# Side-chain changes in an antibody Fv against a DUF4189 protein

The antibody covered a largely helical surface of the target, a DUF4189 domain-containing protein from Pseudomonadota, reaching onto neighbouring strands and a loop. Charged side chains occupied one end of this surface, and aromatic and aliphatic ones the other.

Target sequence: MIKKSFVFTALVFATCLVPPPATAEEETGLAAIHDQRREGNRICMSSHFHYGSSSGHKTRKEAEIAAIRDWAGFTAWEYGLPWGSYRLAASKSMNCSQSGATWGCQVEARPCKPITRKKG

Starting Fv: VH: EVQLVESGGSVVQPGRALRLSCAASGITFSIYSFYWVRQAPGKGLEWLGYIMGSGNRKYYADSVKGRFTISRDNSKNTLYLQMNSLRIEDTAVYYCAKFDLFFLLDDDDMDVWGQGTTVTVSS VL: QSVLTQPRSVSGSPGQSVTISCTGTSSDVGGYSSISWYQQHPGKAPKFMIYDNSKRLSGVPDRFSGSKSGNTASLIISGLQAEDEADYYCSSWKGGKPDVFGGGTQLTVL

In silico complex, binder last:
Amino acid sequence: MIKKSFVFTALVFATCLVPPPATAEEETGLAAIHDQRREGNRICMSSHFHYGSSSGHKTRKEAEIAAIRDWAGFTAWEYGLPWGSYRLAASKSMNCSQSGATWGCQVEARPCKPITRKKG
Amino acid sequence: EVQLVESGGSVVQPGRALRLSCAASGITFSIYSFYWVRQAPGKGLEWLGYIMGSGNRKYYADSVKGRFTISRDNSKNTLYLQMNSLRIEDTAVYYCAKFDLFFLLDDDDMDVWGQGTTVTVSS
Amino acid sequence: QSVLTQPRSVSGSPGQSVTISCTGTSSDVGGYSSISWYQQHPGKAPKFMIYDNSKRLSGVPDRFSGSKSGNTASLIISGLQAEDEADYYCSSWKGGKPDVFGGGTQLTVL
Repeated sequence: MIKKSFVFTALVFATCLVPPPATAEEETGLAAIHDQRREGNRICMSSHFHYGSSSGHKTRKEAEIAAIRDWAGFTAWEYGLPWGSYRLAASKSMNCSQSGATWGCQVEARPCKPITRKKG
Repeated sequence: EVQLVESGGSVVQPGRALRLSCAASGITFSIYSFYWVRQAPGKGLEWLGYIMGSGNRKYYADSVKGRFTISRDNSKNTLYLQMNSLRIEDTAVYYCAKFDLFFLLDDDDMDVWGQGTTVTVSS
Repeated sequence: QSVLTQPRSVSGSPGQSVTISCTGTSSDVGGYSSISWYQQHPGKAPKFMIYDNSKRLSGVPDRFSGSKSGNTASLIISGLQAEDEADYYCSSWKGGKPDVFGGGTQLTVL
């Protein structure tokens, strides 16, 4: 069953890239419905973004970490653990704001996964 | 340094409800995700559900979906499991655990489990 | 629906190596599924040992290693010590949720 995903189309720099060929790996879940391309040692969603958010945190740093964890957890849930690394994500953007005494952040990034399979 | 303590386990009749609590200390609770796992007597482990730091994203095992609800109160550093329509097969030790594999796996990956709280469903 | 099969028990002598297998379907173990391993001593909560098939958590001795080949994941314990006597569980992580734990393997150190 394909999970219903909220696809937020964020304003991003337009890219005039030729659509990459679909990955040949048997990805389960929703990852396979999006165009993917090789970016260095990663396979990345070529134009699809995931989003994370946080609110009500006492410090900006806590809000940033919470938003990143929200992004990573959703991405891993939707596409599987290899995709959930924020460190490997592409086109990262984060915006934070303070409301009263608390902080919130919004993060967006294109999910990526490693392409190198480990041989012991 | 990080501690999780479950409470609220008791003996209850089938069809009743019970709420478990998991009190956290030694962490900035609001940024971490948590999950519930149970272990029936003499049996293996079963994942029940997962909740992210904001509480906005929750996921449940099919065996408990619709009957169990996970929630959190970040101001009290407390995670909850509301169990409705309890059945004899829900008899188990219930654990809460911090789960953090998605973000910082190599330098902030300490696995933390509570000691467990026992729920017995019998007539 | 996914059942991860582990041997009921394994044994070894101090200093030897043992392997605990975890076998399932291609969707539960093969492919991009991530396998985790847990250790549980009697009366204690489980301890998370290995994630993403082969990565050790901080503080886990390097004599514990994990691997995956085909539809079988393996936990290898080298240089076996008495304190390694415990139950070991594999779990499959697919799509961001753990789907199932294996039934557990009792390791006895002779």

All structures and changes in binding were computational predictions, and none was confirmed by measurement. Residues are numbered sequentially along each chain rather than by an antibody scheme. Each mutant was made from and compared with the reference, the best design up to that point.

## 1. Light-chain W93F

The edit W93F shrank light-chain Trp93, a CDR-L3 residue resting against target Leu81. It was predicted to destabilize the complex, and the starting design remained the reference. No reliable pose emerged, so the cause could not be traced.

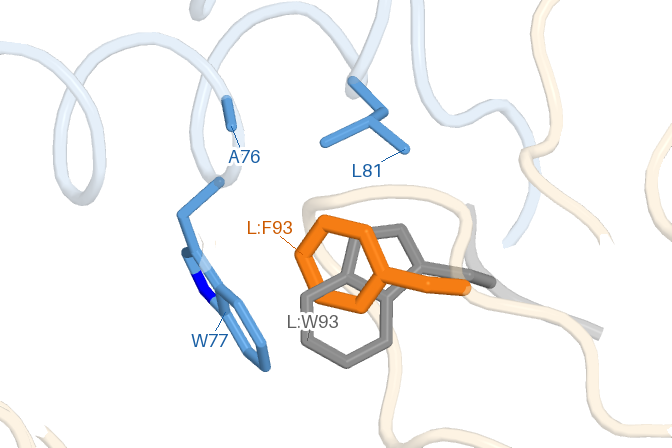
Light-chain W93F near target Ala76, Trp77 and Leu81, with the old side chain gray, the new one orange and target residues blue. These views use one predicted model apiece and draw its polar contacts as dashes; some don't hold up in repeat predictions, and the text doesn't count them.

## 2. Heavy-chain Y59V and light-chain K94Y

In Y59V/K94Y, heavy-chain Tyr59 (CDR-H2) had packed against target Trp77, while light-chain Lys94 (CDR-L3) had only grazed target Thr28. The pair was predicted to destabilize the complex and was dropped. Losing an aromatic partner for the tryptophan may have mattered, but the pose was too uncertain to implicate either edit.

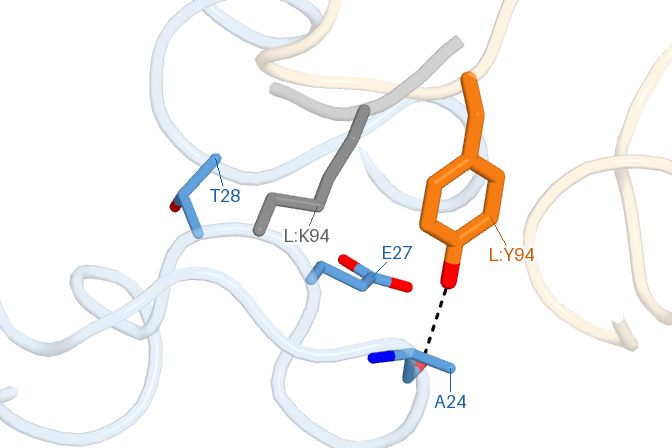
Light-chain K94Y beside target Ala24, Glu27 and Thr28.

## 3. Heavy-chain G53T/D107Y

Neither heavy-chain Gly53 (CDR-H2) nor Asp107 (CDR-H3) had a persistent target contact. G53T/D107Y was predicted to stabilize the complex greatly and became the reference.

In a shifted pose, heavy-chain Thr53 hydrogen-bonded to the backbone of target Ala66 and packed against Ala66 and Arg69. Heavy-chain Ile31 also gained a backbone hydrogen bond to that arginine. Threonine offers both a hydroxyl and a methyl group, which plausibly suited the helix surface. Heavy-chain Tyr107 made no lasting contact, although an indirect contribution could not be excluded.

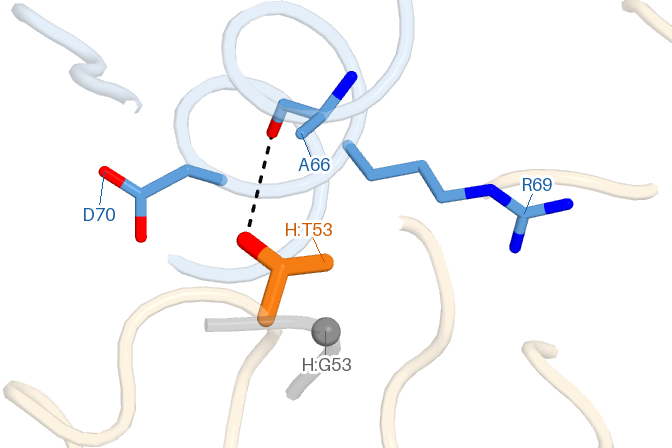
Heavy-chain G53T with target Ala66, Arg69 and Asp70.

## 4. Light-chain G95A

G95A added a methyl group to light-chain Gly95 (CDR-L3), whose backbone had hydrogen-bonded to that of target Trp77. Stabilization of the complex was predicted, and the edit was kept.

The pose moved, and light-chain Ala95 packed against target Thr28 and Tyr79. Light-chain Gly96 took over the backbone bond to target Trp77, releasing Ala76, while light-chain Trp93 gained packing on Trp77. The methyl thus appeared to add packing while a neighbour preserved the hydrogen bond.

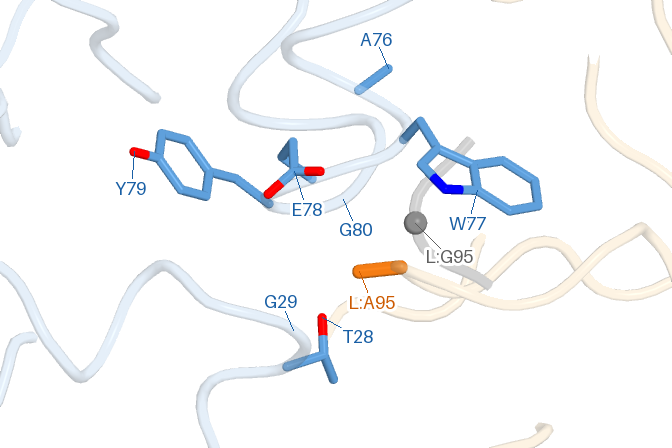
Light-chain G95A among target Thr28, Trp77 and Tyr79.

## 5. Heavy-chain D100W and light-chain A95N

D100W/A95N replaced heavy-chain Asp100 (CDR-H3), by then without a regular target partner, and light-chain Ala95, which lay against target Thr28 and Tyr79. The mutant was predicted to destabilize the complex and was set aside.

Heavy-chain Trp100 found no partner either. Light-chain Asn95 kept target Tyr79 and bonded to the Glu78 backbone. As the pose shifted, heavy-chain Asp106 gained a salt bridge to target Arg69, but heavy-chain Phe102 and Phe103 lost their packing on the helix. The new polar contacts apparently did not repay that loss.

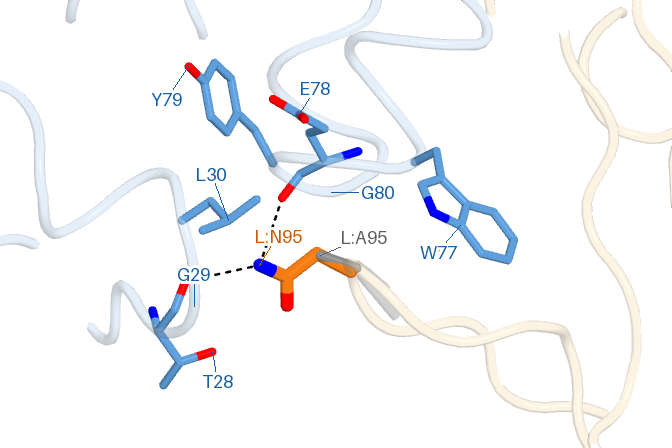
Light-chain A95N near target Thr28, Glu78 and Tyr79.

## 6. Heavy-chain R57I

Before R57I, heavy-chain Arg57 (CDR-H2) formed a salt bridge with target Asp70, packed against Asp70 and Phe74, and hydrogen-bonded to the Tyr51 backbone. The edit was predicted to destabilize the complex and was not retained.

Isoleucine maintained none of these contacts, presumably for want of reach and charge. In the altered pose, heavy-chain Ser54 bonded to target Asp70, but packing on target Ala66 and Leu81 was lost elsewhere.

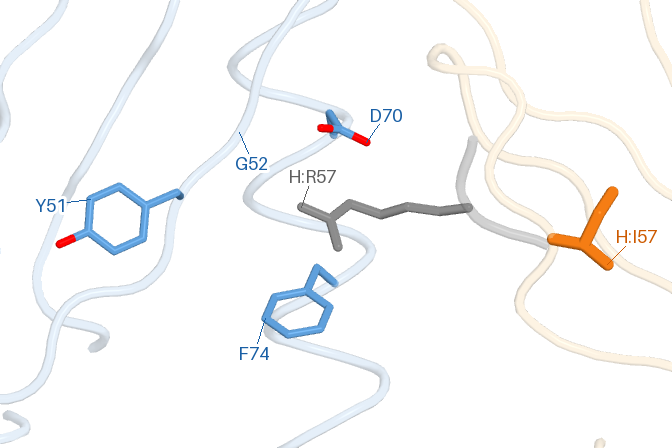
Heavy-chain R57I facing target Tyr51, Asp70 and Phe74.

## 7. Heavy-chain F102Y and light-chain K97I

F102Y/K97I altered heavy-chain Phe102 (CDR-H3), which lay over target Gly73 and Ala76, and light-chain Lys97 (CDR-L3), which brushed target Trp77. A large destabilization of the complex was predicted, so the reference stood.

The pose changed and heavy-chain Tyr102 held no consistent contact, while light-chain Ile97 remained marginal. The flat, nonpolar patch may have had no place for a hydroxyl, though that edit was not tested alone.

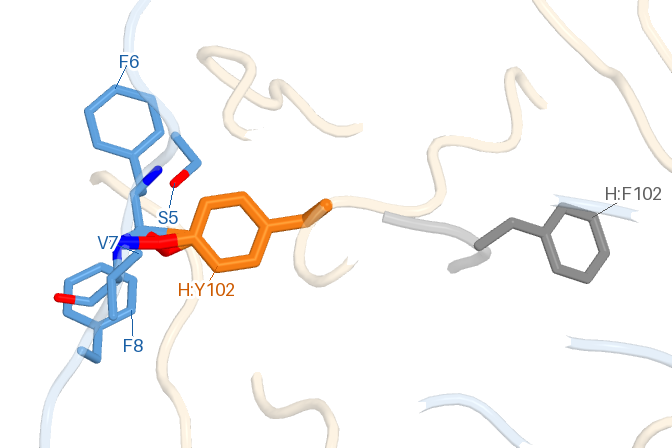
Heavy-chain F102Y near target Ser5, Phe6, Val7 and Phe8, with the old binder laid onto the new pose.

## 8. Heavy-chain F103Y and light-chain G31D

In F103Y/G31D, heavy-chain Phe103 (CDR-H3) had packed against target Arg69, and light-chain Gly31 (CDR-L1) had no stable contact. Together the edits were predicted to stabilize the complex, and both were carried forward.

Heavy-chain Tyr103 stayed on the arginine. Further along the loop, heavy-chain Leu105 reached target Ser85, and heavy-chain Asp106 packed against target Arg87 and bonded to its backbone. This wider footprint may have outweighed the like charges of light-chain Asp31 and nearby target Glu25, but neither edit could be credited individually.

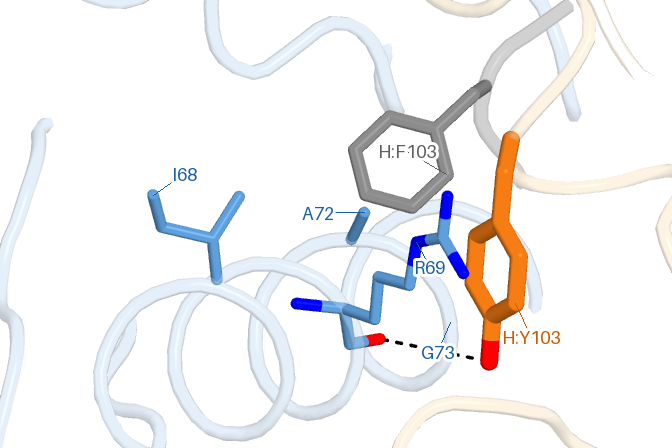
Heavy-chain F103Y with target Ile68, Arg69, Ala72 and Gly73.

## 9. Light-chain G96W

G96W put tryptophan in place of light-chain Gly96 (CDR-L3), the backbone hydrogen-bonding partner of target Trp77. It was predicted to destabilize the complex severely and was discarded.

The indole packed against target Thr28, Ala76 and Trp77, and light-chain Asp31 gained a salt bridge to target Lys118. However, the backbone bond disappeared, as did CDR-H3 packing on target Arg69 and Leu81. The bulk probably prevented the close approach that glycine allowed.

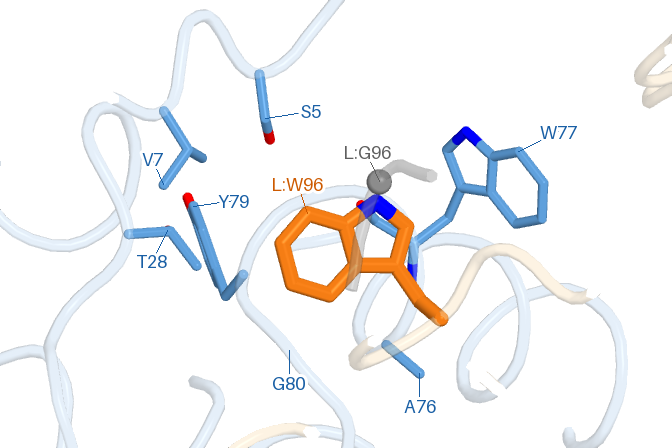
Light-chain G96W near target Thr28, Ala76 and Trp77, with the old binder laid onto the new pose.

## 10. Heavy-chain Y32M and light-chain A95M

Y32M/A95M replaced heavy-chain Tyr32 (CDR-H1), packed against target Arg69, and light-chain Ala95, packed against target Tyr79. The prediction was a strongly destabilized complex, and neither edit was kept.

Both methionines made only glancing contacts in a shifted pose, and CDR-H3 lost packing on target Arg69, Leu81 and Ser85. Removing a ring from beside the arginine, crowding the alanine's site, or both could have been responsible.

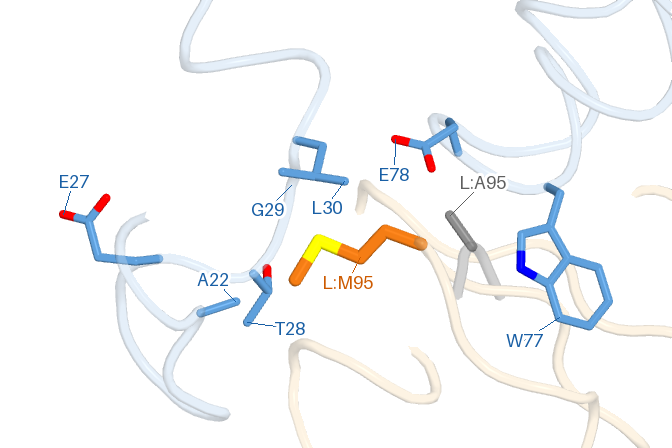
Light-chain A95M among target Glu27, Thr28, Trp77 and Glu78.

## 11. Heavy-chain Y59Q

Y59Q exchanged heavy-chain Tyr59, which rested on target Trp77, for glutamine. This was predicted to destabilize the complex, leaving the reference unchanged.

Glutamine still touched the tryptophan, but a salt bridge between heavy-chain Asp109 and target Arg69 was lost. A flexible amide probably complemented the indole less well than a ring, consistent with the earlier mutant carrying valine here.

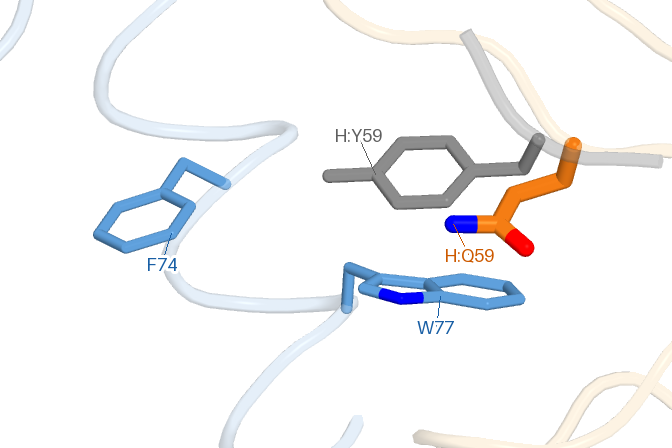
Heavy-chain Y59Q beside target Phe74 and Trp77.

## 12. Light-chain W93F

W93F was applied to the current reference, in which light-chain Trp93 contacted target Ala76, Trp77 and Leu81. It was predicted to stabilize the complex and was adopted.

Phenylalanine kept target Ala76 and Trp77 and exchanged Leu81 for Gly80. Heavy-chain Phe102 gained packing on target Trp77, although heavy-chain Asp109 lost its salt bridge to target Arg69. Since the same edit had been unfavorable in the starting design, the smaller ring apparently fitted only after the intervening edits had rearranged the interface.

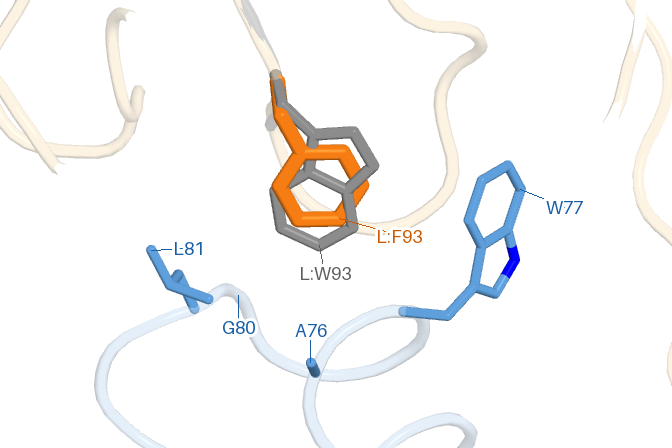
Light-chain W93F with target Ala76, Trp77, Gly80 and Leu81.

## 13. Heavy-chain S30F

S30F replaced heavy-chain Ser30 (CDR-H1), which hydrogen-bonded to target His57. The edit was predicted to destabilize the complex markedly and was rejected.

Phenylalanine packed against target Gly56 and His57 but could not supply the bond. Despite new CDR-H3 contacts, heavy-chain Thr53 lost its bond to target Ala66, and packing on target Asp70 and Trp77 diminished. A small polar residue seemed better matched to this edge.

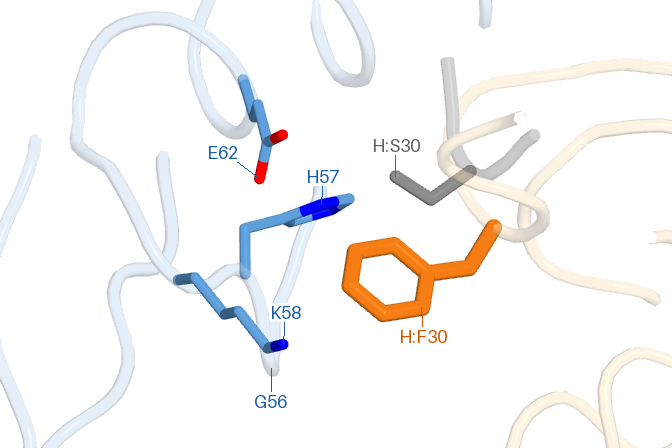
Heavy-chain S30F near target Gly56, His57, Lys58 and Glu62.

## 14. Heavy-chain I31V and light-chain V29N

I31V/V29N shortened heavy-chain Ile31 (CDR-H1), which packed against target Glu62 and Ile65 and made a backbone bond to Arg69, and replaced light-chain Val29 (CDR-L1), which had no sustained contact. Destabilization of the complex was predicted, and the pair was dropped.

Heavy-chain Val31 preserved those interactions, and light-chain Asn29 made none. Heavy-chain Phe102 and Tyr103 lost target Trp77 and Ala72, respectively, for reasons the local contacts did not reveal.

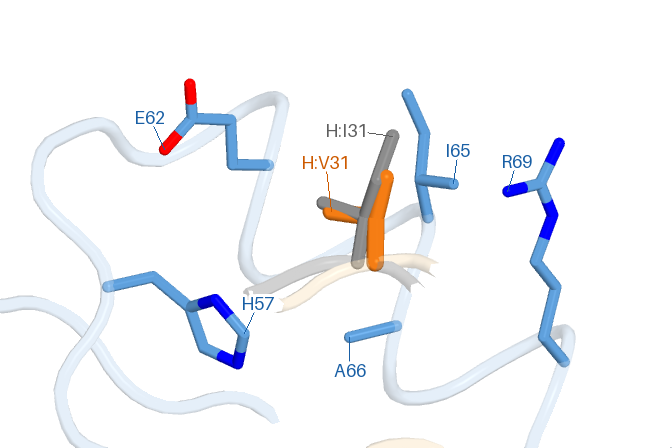
Heavy-chain I31V against target Glu62, Ile65 and Arg69.

## 15. Heavy-chain I31V/M52L

I31V/M52L combined the same shortening of heavy-chain Ile31, beside target Glu62, Ile65 and Arg69, with replacement of heavy-chain Met52 (CDR-H2), which skimmed target Gly73. The predicted stability of the complex was essentially unchanged, and the reference was retained.

Valine again kept its contacts, and leucine packed against target Gly73. The same two CDR-H3 contacts were lost, so either leucine compensated or the previous penalty arose mainly from light-chain V29N.

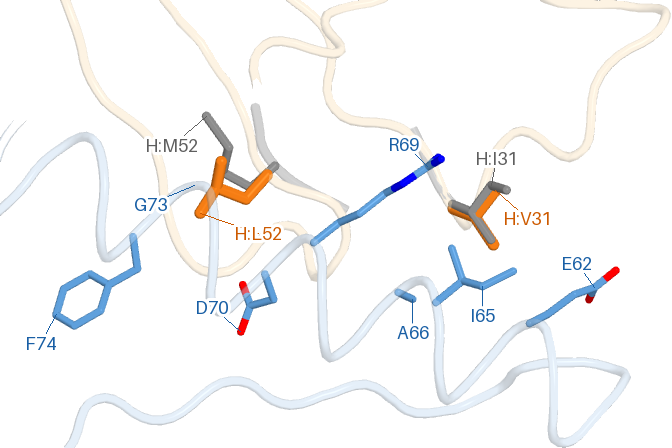
Heavy-chain I31V/M52L along target Glu62, Ile65, Arg69 and Gly73.

## 16. Heavy-chain S30L/R57H

S30L/R57H changed heavy-chain Ser30, bonded to target His57, and heavy-chain Arg57, which touched target Phe74 and formed a salt bridge with Asp70. The pair was predicted to destabilize the complex substantially and was not kept.

The leucine packed against target His57 and the new histidine against target Phe74, but both polar interactions vanished. New CDR-H2 contacts, including a bond from heavy-chain Ser54 to target Asp70, apparently could not replace them, echoing the single edits at these positions.

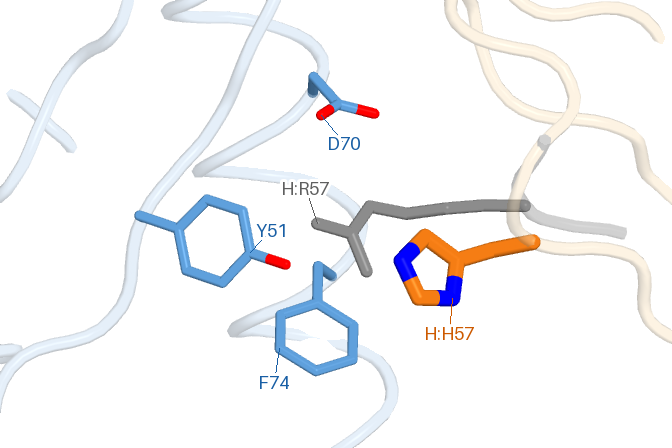
Heavy-chain R57H facing target Tyr51, Asp70 and Phe74.

## The final design and the preferences of the target

The best design was mutant 12, carrying heavy-chain G53T/F103Y/D107Y and light-chain G31D/W93F/G95A. Its interface was modelled with confidence, and it was predicted to form a far more stable complex than the starting Fv.

Final Fv: VH: EVQLVESGGSVVQPGRALRLSCAASGITFSIYSFYWVRQAPGKGLEWLGYIMTSGNRKYYADSVKGRFTISRDNSKNTLYLQMNSLRIEDTAVYYCAKFDLFYLLDYDDMDVWGQGTTVTVSS VL: QSVLTQPRSVSGSPGQSVTISCTGTSSDVGDYSSISWYQQHPGKAPKFMIYDNSKRLSGVPDRFSGSKSGNTASLIISGLQAEDEADYYCSSFKAGKPDVFGGGTQLTVL

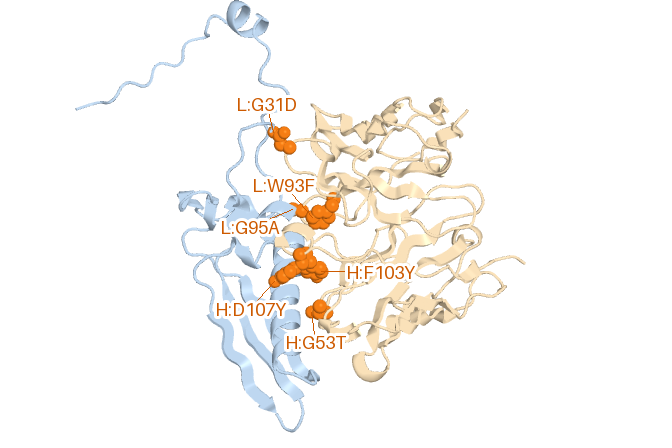
The final complex, with the target pale blue, the binder pale orange and side chains that differ from the start shown as orange spheres.

At the polar end of the site, the predictions favored a small hydrogen-bonding residue, heavy-chain Ser30, at target His57 and a long cation, heavy-chain Arg57, at target Asp70. The favored designs also placed heavy-chain Thr53 against target Ala66 and heavy-chain Asp106 beside target Ser85 and Arg87.

Along the helix, the predictions favored aromatic rings: heavy-chain Tyr32 and Tyr103 at target Arg69, heavy-chain Phe102 over target Gly73 and Ala76, and heavy-chain Tyr59 and light-chain Phe93 around target Trp77, the last only in the rearranged interface. Heavy-chain Leu101 and Leu105 covered target Leu81, while the CDR-L3 tip was best kept small, with light-chain Ala95 against target Tyr79 and light-chain Gly96 bonded to the target Trp77 backbone.

The predictions disfavored bulk at that tip, hydrophobic replacements for the polar anchors and, less certainly, a hydroxyl on heavy-chain Phe102. New contacts generally brought no predicted benefit when they came at the cost of CDR-H3 packing along the helix.